Student: The target is a (+)-neomenthol dehydrogenase-like protein from Pentapetalae, possibly just one domain of it: MAETITTPATNRFAVVTGANKGIGLEICRQLASNGVMVVLTARDEKRGIEAVEKLKASGLSDHVVFHQLDVGEPDSIASLADFIKTQFGKLDILV

The starting design is a 67-residue minibinder: SIMEFVKEFAKKKGIEPDEYVDVLMFDEEGNPVIWLFFRKGDRLVYYIFRVKDGKITVEENSLPLNQ

How does it sit on the target?

Tutor: The structures here, and the binding effects judged from them, are all computed rather than measured. The binder's first strand runs alongside the target, with D22 and L24 forming backbone hydrogen bonds to target T17 and V15, respectively. On that strand, V21 lies against target I23, G24 and I27, while V23, M25 and F26 meet target V16, A14 and F13 in turn. Elsewhere, binder M3 touches target V95, F37 touches target I27, and L44 touches target I23.

Student: Round 1 makes the binder substitutions R39M and L44F. R39 grazes target I23, and L44 rests against it. What happens?

Tutor: The pair is predicted to weaken binding, so the start remains the working design. M39 and F44 meet target I23 much as their predecessors do, which leaves the loss unexplained.

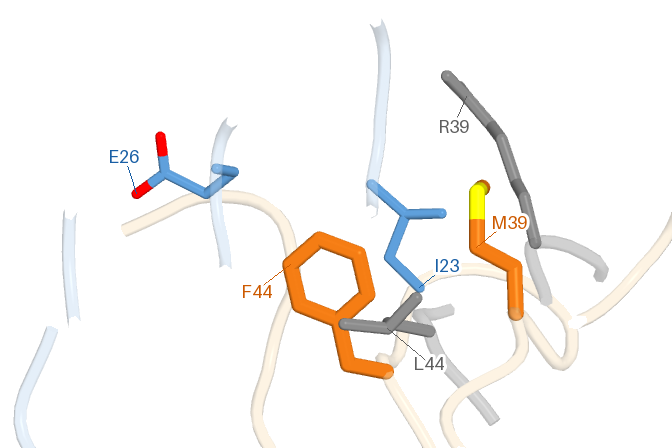
R39M and L44F near target I23 and E26, with old side chains in gray, new ones in orange and target residues in blue. Each close-up shows one of several predicted models, with close polar atoms joined by dashes; some don't hold up in repeat predictions, and the text doesn't count them.

Student: Round 2 tries M25Y, where the methionine lies against target A14.

Tutor: That is expected to reduce affinity and is dropped. The tyrosine contacts target P8 instead, perhaps because its rigid ring cannot settle where the flexible methionine does.

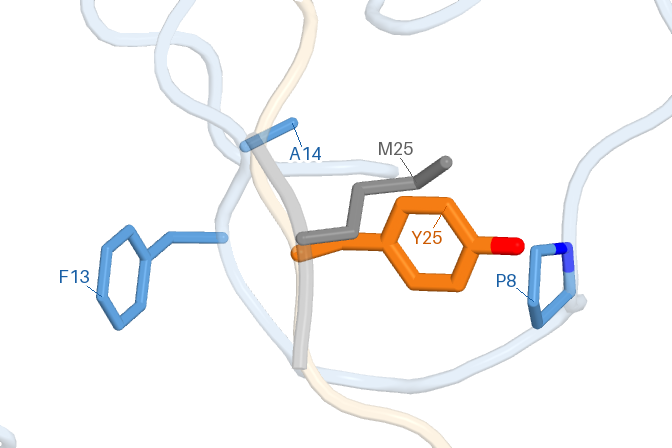
M25Y with target P8, F13 and A14.

Student: And M25E in round 3, at the same spot beside target A14?

Tutor: It is predicted to bind far worse, with no reliable placement on the target. A charge is probably costly against this nonpolar patch. M25 stays.

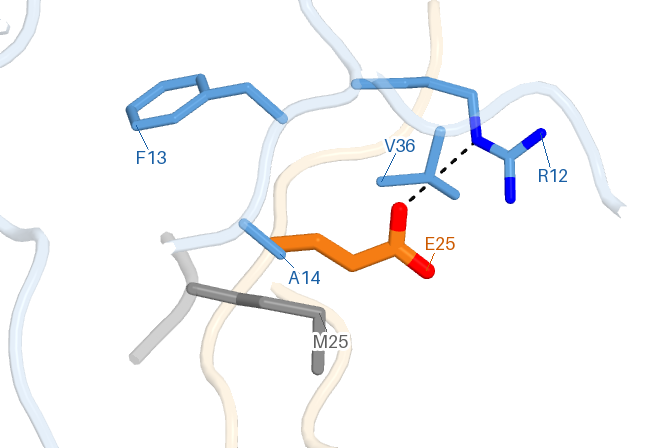
M25E with target R12, F13, A14 and V36.

Student: Round 4 combines D22P and V51E. D22 hydrogen-bonds to target T17, while V51, on the third strand, has no steady target contact.

Tutor: This variant is predicted to bind worse and is set aside. P22 still touches target T17, and binder M25 gains target L31, but the hydrogen bonds to T17 disappear. Proline lacks a backbone NH, which likely disrupts strand pairing, though V51E may also contribute.

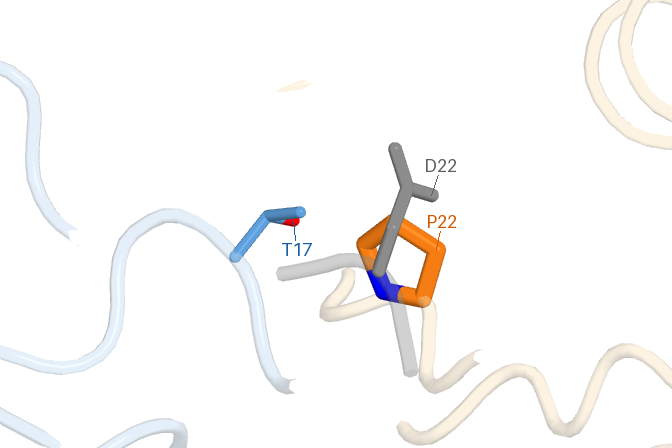
D22P beside target T17.

Student: Round 5 brings M25Q and F37Y, replacing residues that touch target A14 and I27, respectively.

Tutor: Predicted binding is essentially unchanged, and neither is adopted. Both new residues keep those partners, while binder V21 loses target I27. Glutamine may pass for methionine because it is similarly long, flexible and uncharged, although the two substitutions could offset each other.

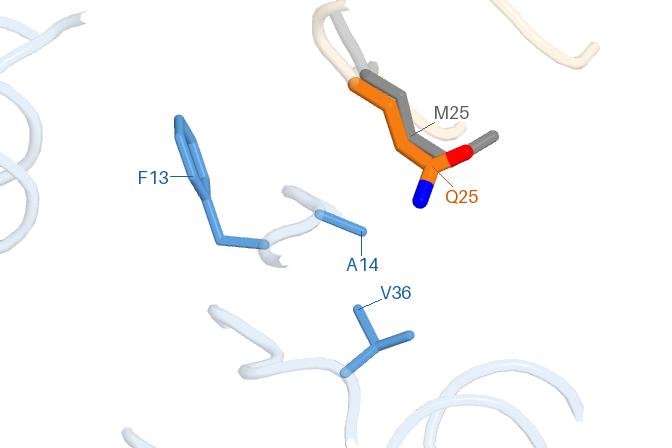
M25Q with target F13, A14 and V36.

Student: What about M25L with N61Y in round 6? M25 meets target A14, and N61, on the fourth strand, has no regular partner on the target.

Tutor: Together they are expected to reduce affinity sharply, so both are discarded. No dependable complex emerges. Leucine's branching may fit poorly despite its hydrophobicity, but its effect cannot be separated from that of N61Y.

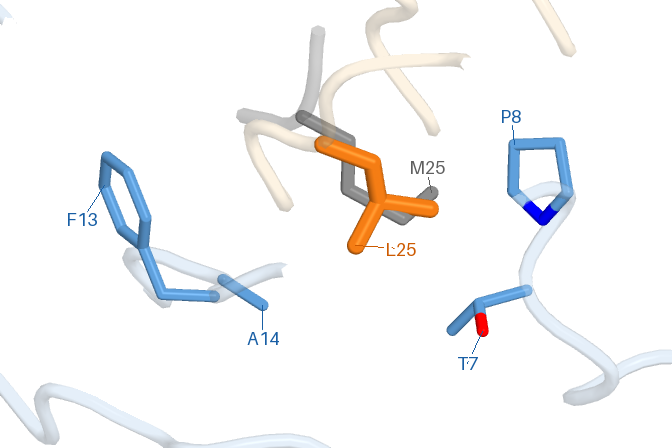
M25L with target T7, P8, F13 and A14.

Student: Round 7 pairs F38E with L44F. F38, on the second strand, only brushes target I23, the residue L44 leans on.

Tutor: Binding is predicted to weaken, and the working design stands. E38 has no steady target contact, while F44 retains target I23. Both variants carrying L44F fare worse, which casts suspicion on the larger ring, but neither isolates it.

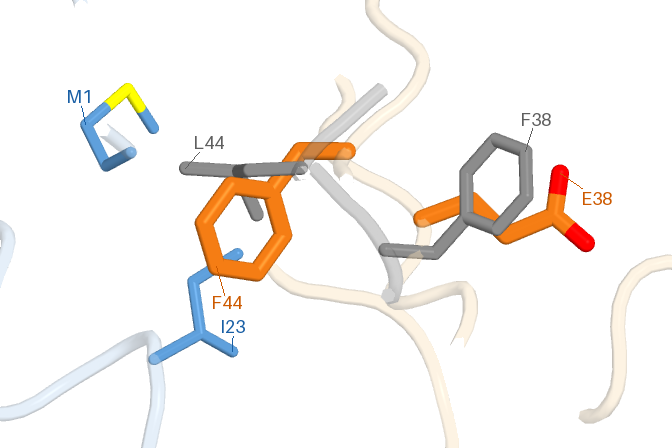
F38E and L44F with target M1 and I23.

Student: Round 8 tries D22A and I48V. D22 hydrogen-bonds to target T17, and I48, on the third strand, makes no lasting target contact.

Tutor: This pair is predicted to strengthen binding and enters the working design. A22 keeps the hydrogen bonds to target T17, so they do not require aspartate. The binder shifts: V23 picks up target I27 as V21 releases it, and P32 reaches target I93. Removing a charge beside a nonpolar surface may help, though I48V could share the credit.

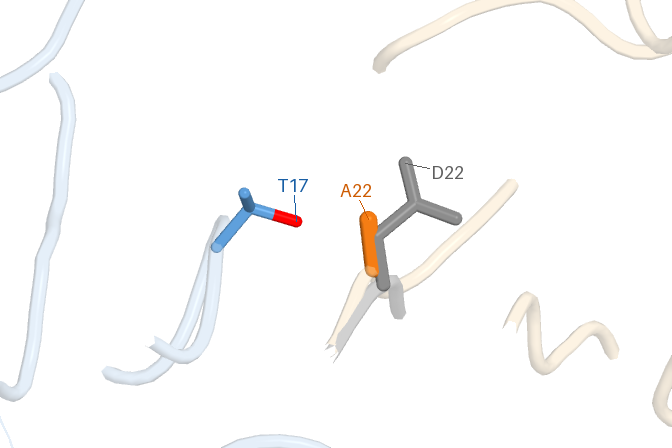
D22A beside target T17.

Student: Round 9 is L24N. L24 pairs with the backbone of target V15 and now also rests against target L94.

Tutor: That is predicted to weaken binding greatly, leaving no convincing bound arrangement, so L24 stays. Asparagine offers the same backbone groups, which suggests that leucine's nonpolar side chain matters too.

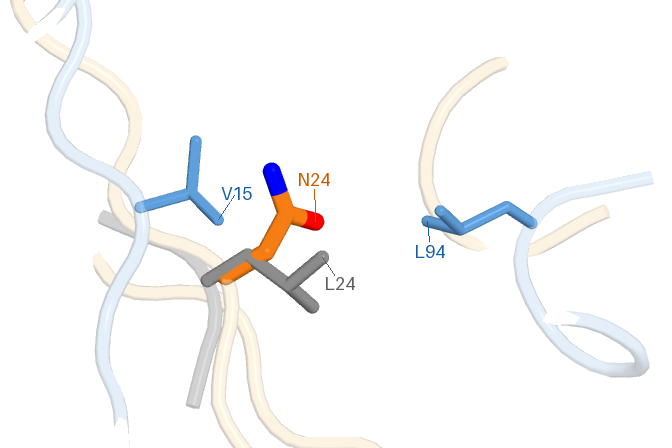
L24N laid onto the earlier design's pose, with target V15 and L94.

Student: Round 10 combines V23P and L24E. V23 touches target V16 and I27, and L24 meets target V15 and L94.

Tutor: The variant is predicted to bind far worse and is dropped. It cannot be placed with confidence. Proline may distort the strand, while glutamate would bring a charge to a hydrophobic surface.

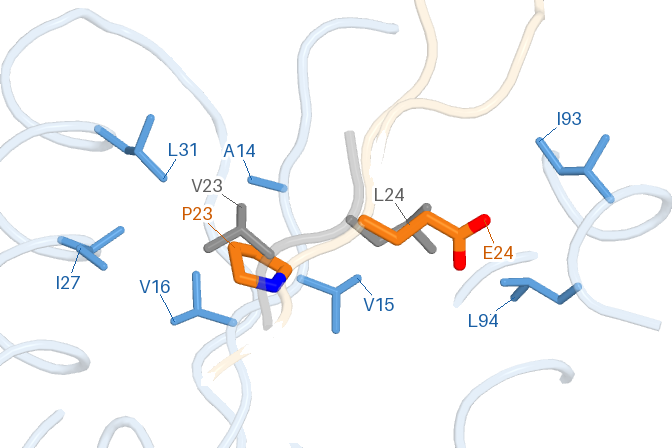
V23P and L24E laid onto the earlier design's pose, with target V15, V16, I27 and L94.

Student: In round 11, V23F replaces the valine against target V16 and I27, and M25W replaces the methionine now against target A14, L31 and V36.

Tutor: A large drop in affinity is expected, and neither is kept. The binder's position becomes uncertain. Two big rings might hold the strands too far apart to pair, though either alone could be responsible.

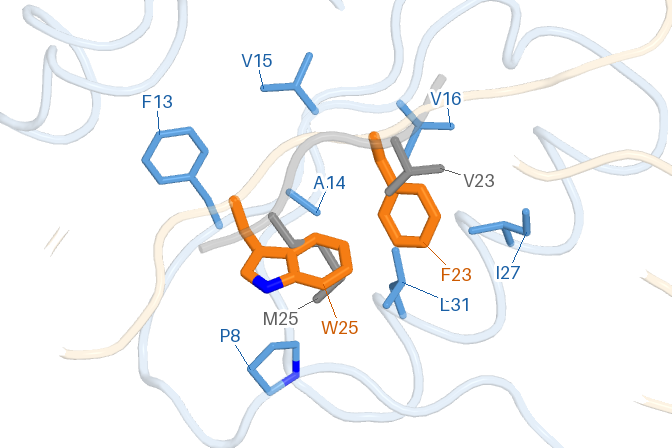
V23F and M25W with target A14, V16, I27 and L31.

Student: How does V21F fare in round 12? V21 sits against I23 and G24 in a target helix.

Tutor: It is predicted to bind much worse, without a trustworthy docked position, so V21 remains. Target G24 has no side chain, allowing a close approach that probably suits valine but leaves too little room for phenylalanine.

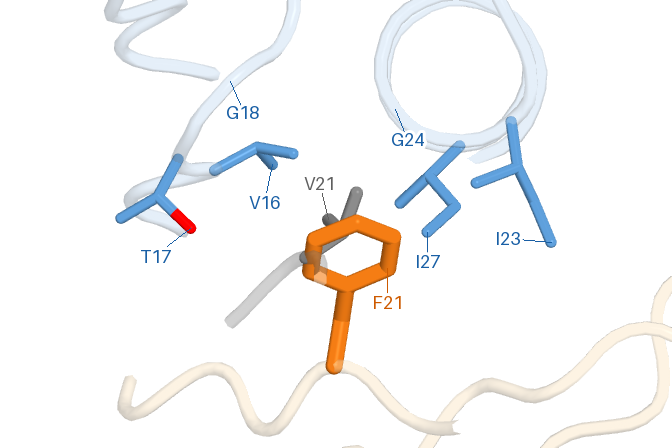
V21F with target G18, I23, G24 and I27.

Student: Round 13 makes V23I and L24F, where V23 touches target V16 and I27, and L24 touches target V15 and L94.

Tutor: These are expected to reduce affinity severely and are left behind. No clear binding mode emerges. Both remain hydrophobic but grow, so limited space at one or both positions is a plausible cause.

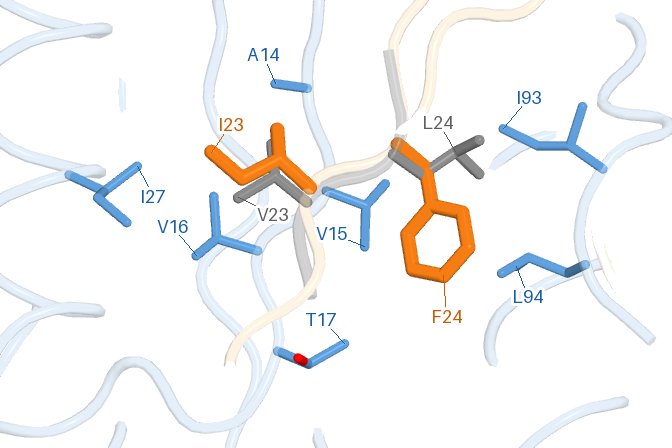
V23I and L24F with target V15, V16, I27 and L94.

Student: Round 14 puts S1W at the binder's N-terminus, where serine just skims target V95.

Tutor: Predicted binding weakens drastically, and S1 is retained. The complex is no longer well defined. Tryptophan might crowd the end of the target chain, but such a light original contact hardly explains the size of the loss.

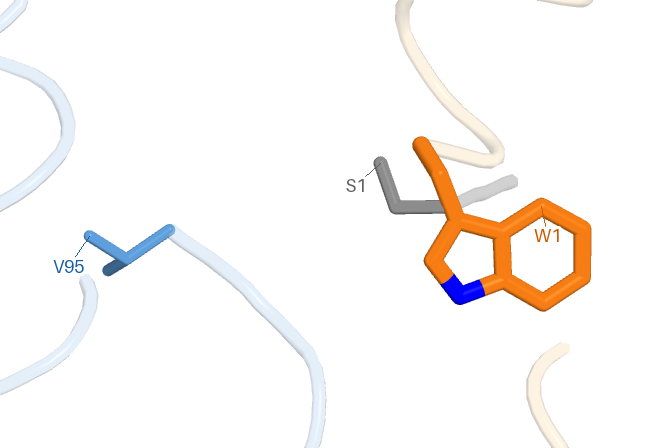
S1W beside target V95.

Student: Round 15 tries M3F in the first helix and W35N on the second strand. Neither old residue steadily contacts the target in the working design.

Tutor: The combination is expected to enhance affinity, and both are carried forward. F3 reaches target V71, while N35 has no steady target contact. The ring plausibly adds hydrophobic packing, although an indirect benefit from W35N cannot be excluded.

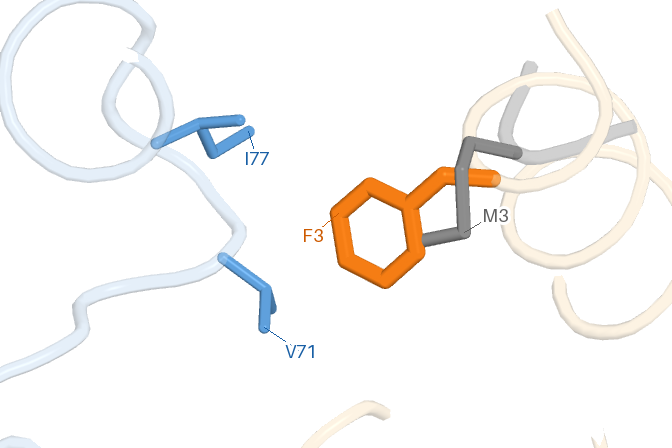
M3F with target V71 and I77.

Student: Round 16 is F26R, replacing a ring that lies against target F13, K90 and I93.

Tutor: This is predicted to strengthen binding, and it joins the working design. R26 hydrogen-bonds to the backbone of target K90 and lies along target L91. Arginine probably suits this loop because its long chain can pack while its tip donates to a carbonyl. The binder's N-terminal end also engages: S1 meets target V95, I2 meets target I93, and F3 forms a backbone hydrogen bond with that same isoleucine.

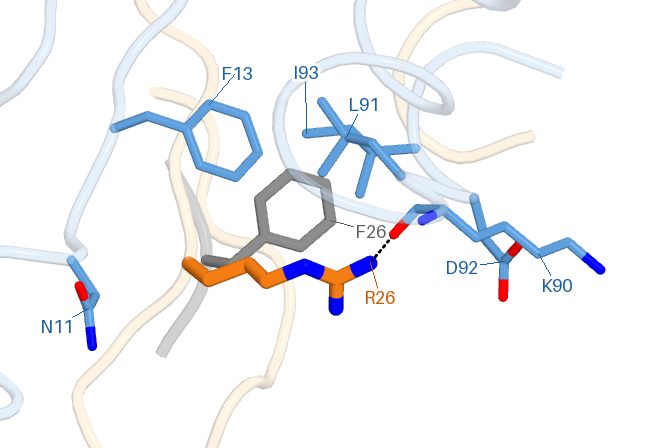
F26R with target F13, K90, L91 and I93.

Student: Round 17 makes F3E and N35I. F3 touches target V71, I93 and L94, besides its backbone bond, while N35 has no consistent target contact.

Tutor: The result is predicted to bind far worse, so neither is taken up. E3 touches target L94 and bonds to its backbone, and R26 gains target D92 as the binder shifts. However, S1 and I2 lose their packing, and binder K7 loses a hydrogen bond to the backbone of target V71. Glutamate likely cannot replace the ring as a hydrophobic anchor, though N35I may play a part.

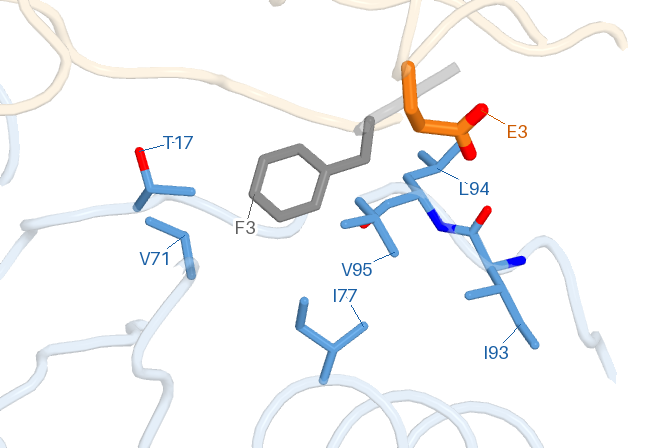
F3E with target V71, I93, L94 and V95.

Student: Round 18 combines M25V and L44W, at positions touching target A14 and I23, respectively.

Tutor: They are expected to reduce affinity and are not retained. Both partners are preserved, so the contacts offer no explanation. A branched residue at binder position 25 or a ring at 44 may fit less well, consistent with earlier rounds.

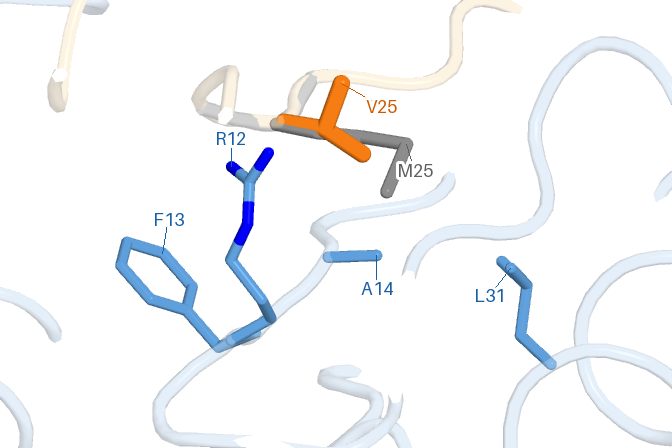
M25V with target R12, F13, A14 and L31.

Student: Round 19 tries Y20P in the loop before the first strand. Y20 makes only glancing contact with target T17 and V71.

Tutor: That is predicted to weaken binding greatly, so Y20 stays. P20 still grazes target T17, but the binder moves. S1 loses target V95, and F3 loses both target V71 and its backbone bond to target I93. Proline may constrain the loop so that helix and strand cannot both sit well.

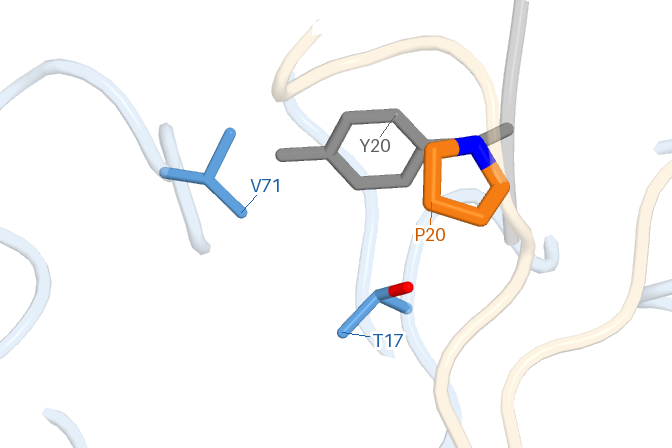
Y20P with target T17 and V71.

Student: Which design comes out best overall?

Tutor: The one from round 16, carrying M3F, D22A, F26R, W35N and I48V. It is predicted to bind far better than the start, with a confidently modelled interface. Its sequence is: SIFEFVKEFAKKKGIEPDEYVAVLMRDEEGNPVINLFFRKGDRLVYYVFRVKDGKITVEENSLPLNQ

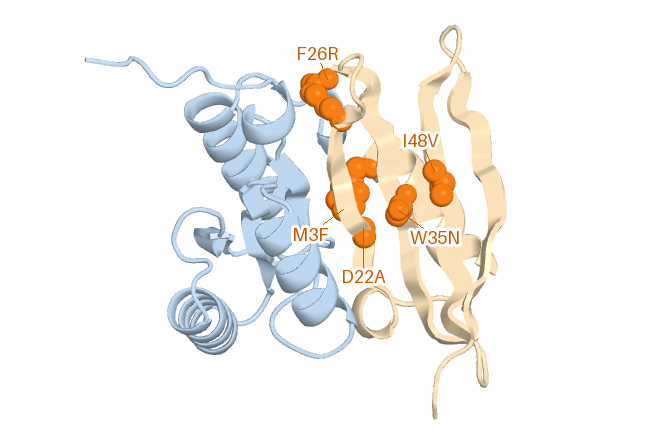
The whole final complex, with the target in pale blue, the binder in pale orange and side chains that differ from the start as orange spheres.

Student: So what does this target want from a binder?

Tutor: The predictions favor a strand that pairs with the backbone of target V15 and T17 and carries modest nonpolar side chains. That means binder V21 against target I23 and G24, V23 against target V16 and I27, and L24 against target I93 and L94. Alanine suits position 22, though it arrives together with I48V. Position 25, over target A14, seems to prefer a long, flexible, uncharged side chain, either methionine or possibly glutamine.

Around that strand, they favor arginine at binder position 26 to reach the backbone of target K90, and probably a hydrophobic ring at position 3 against target V71, I93 and L94. Binder I2, P32 and I34 also cover target I93, while F37 and L44 rest on the target helix at I27 and I23.

They argue against proline at binder position 20, big rings at 1, 21 or 25, asparagine at 24 and glutamate at 25. Less certainly, because those substitutions come in pairs, they also disfavor proline at 22 or 23, extra bulk at 23, 24 or 44, and a negative charge at 3 or 24. The site is largely hydrophobic, but along the paired strand, a close fit appears to count for more than a larger nonpolar side chain.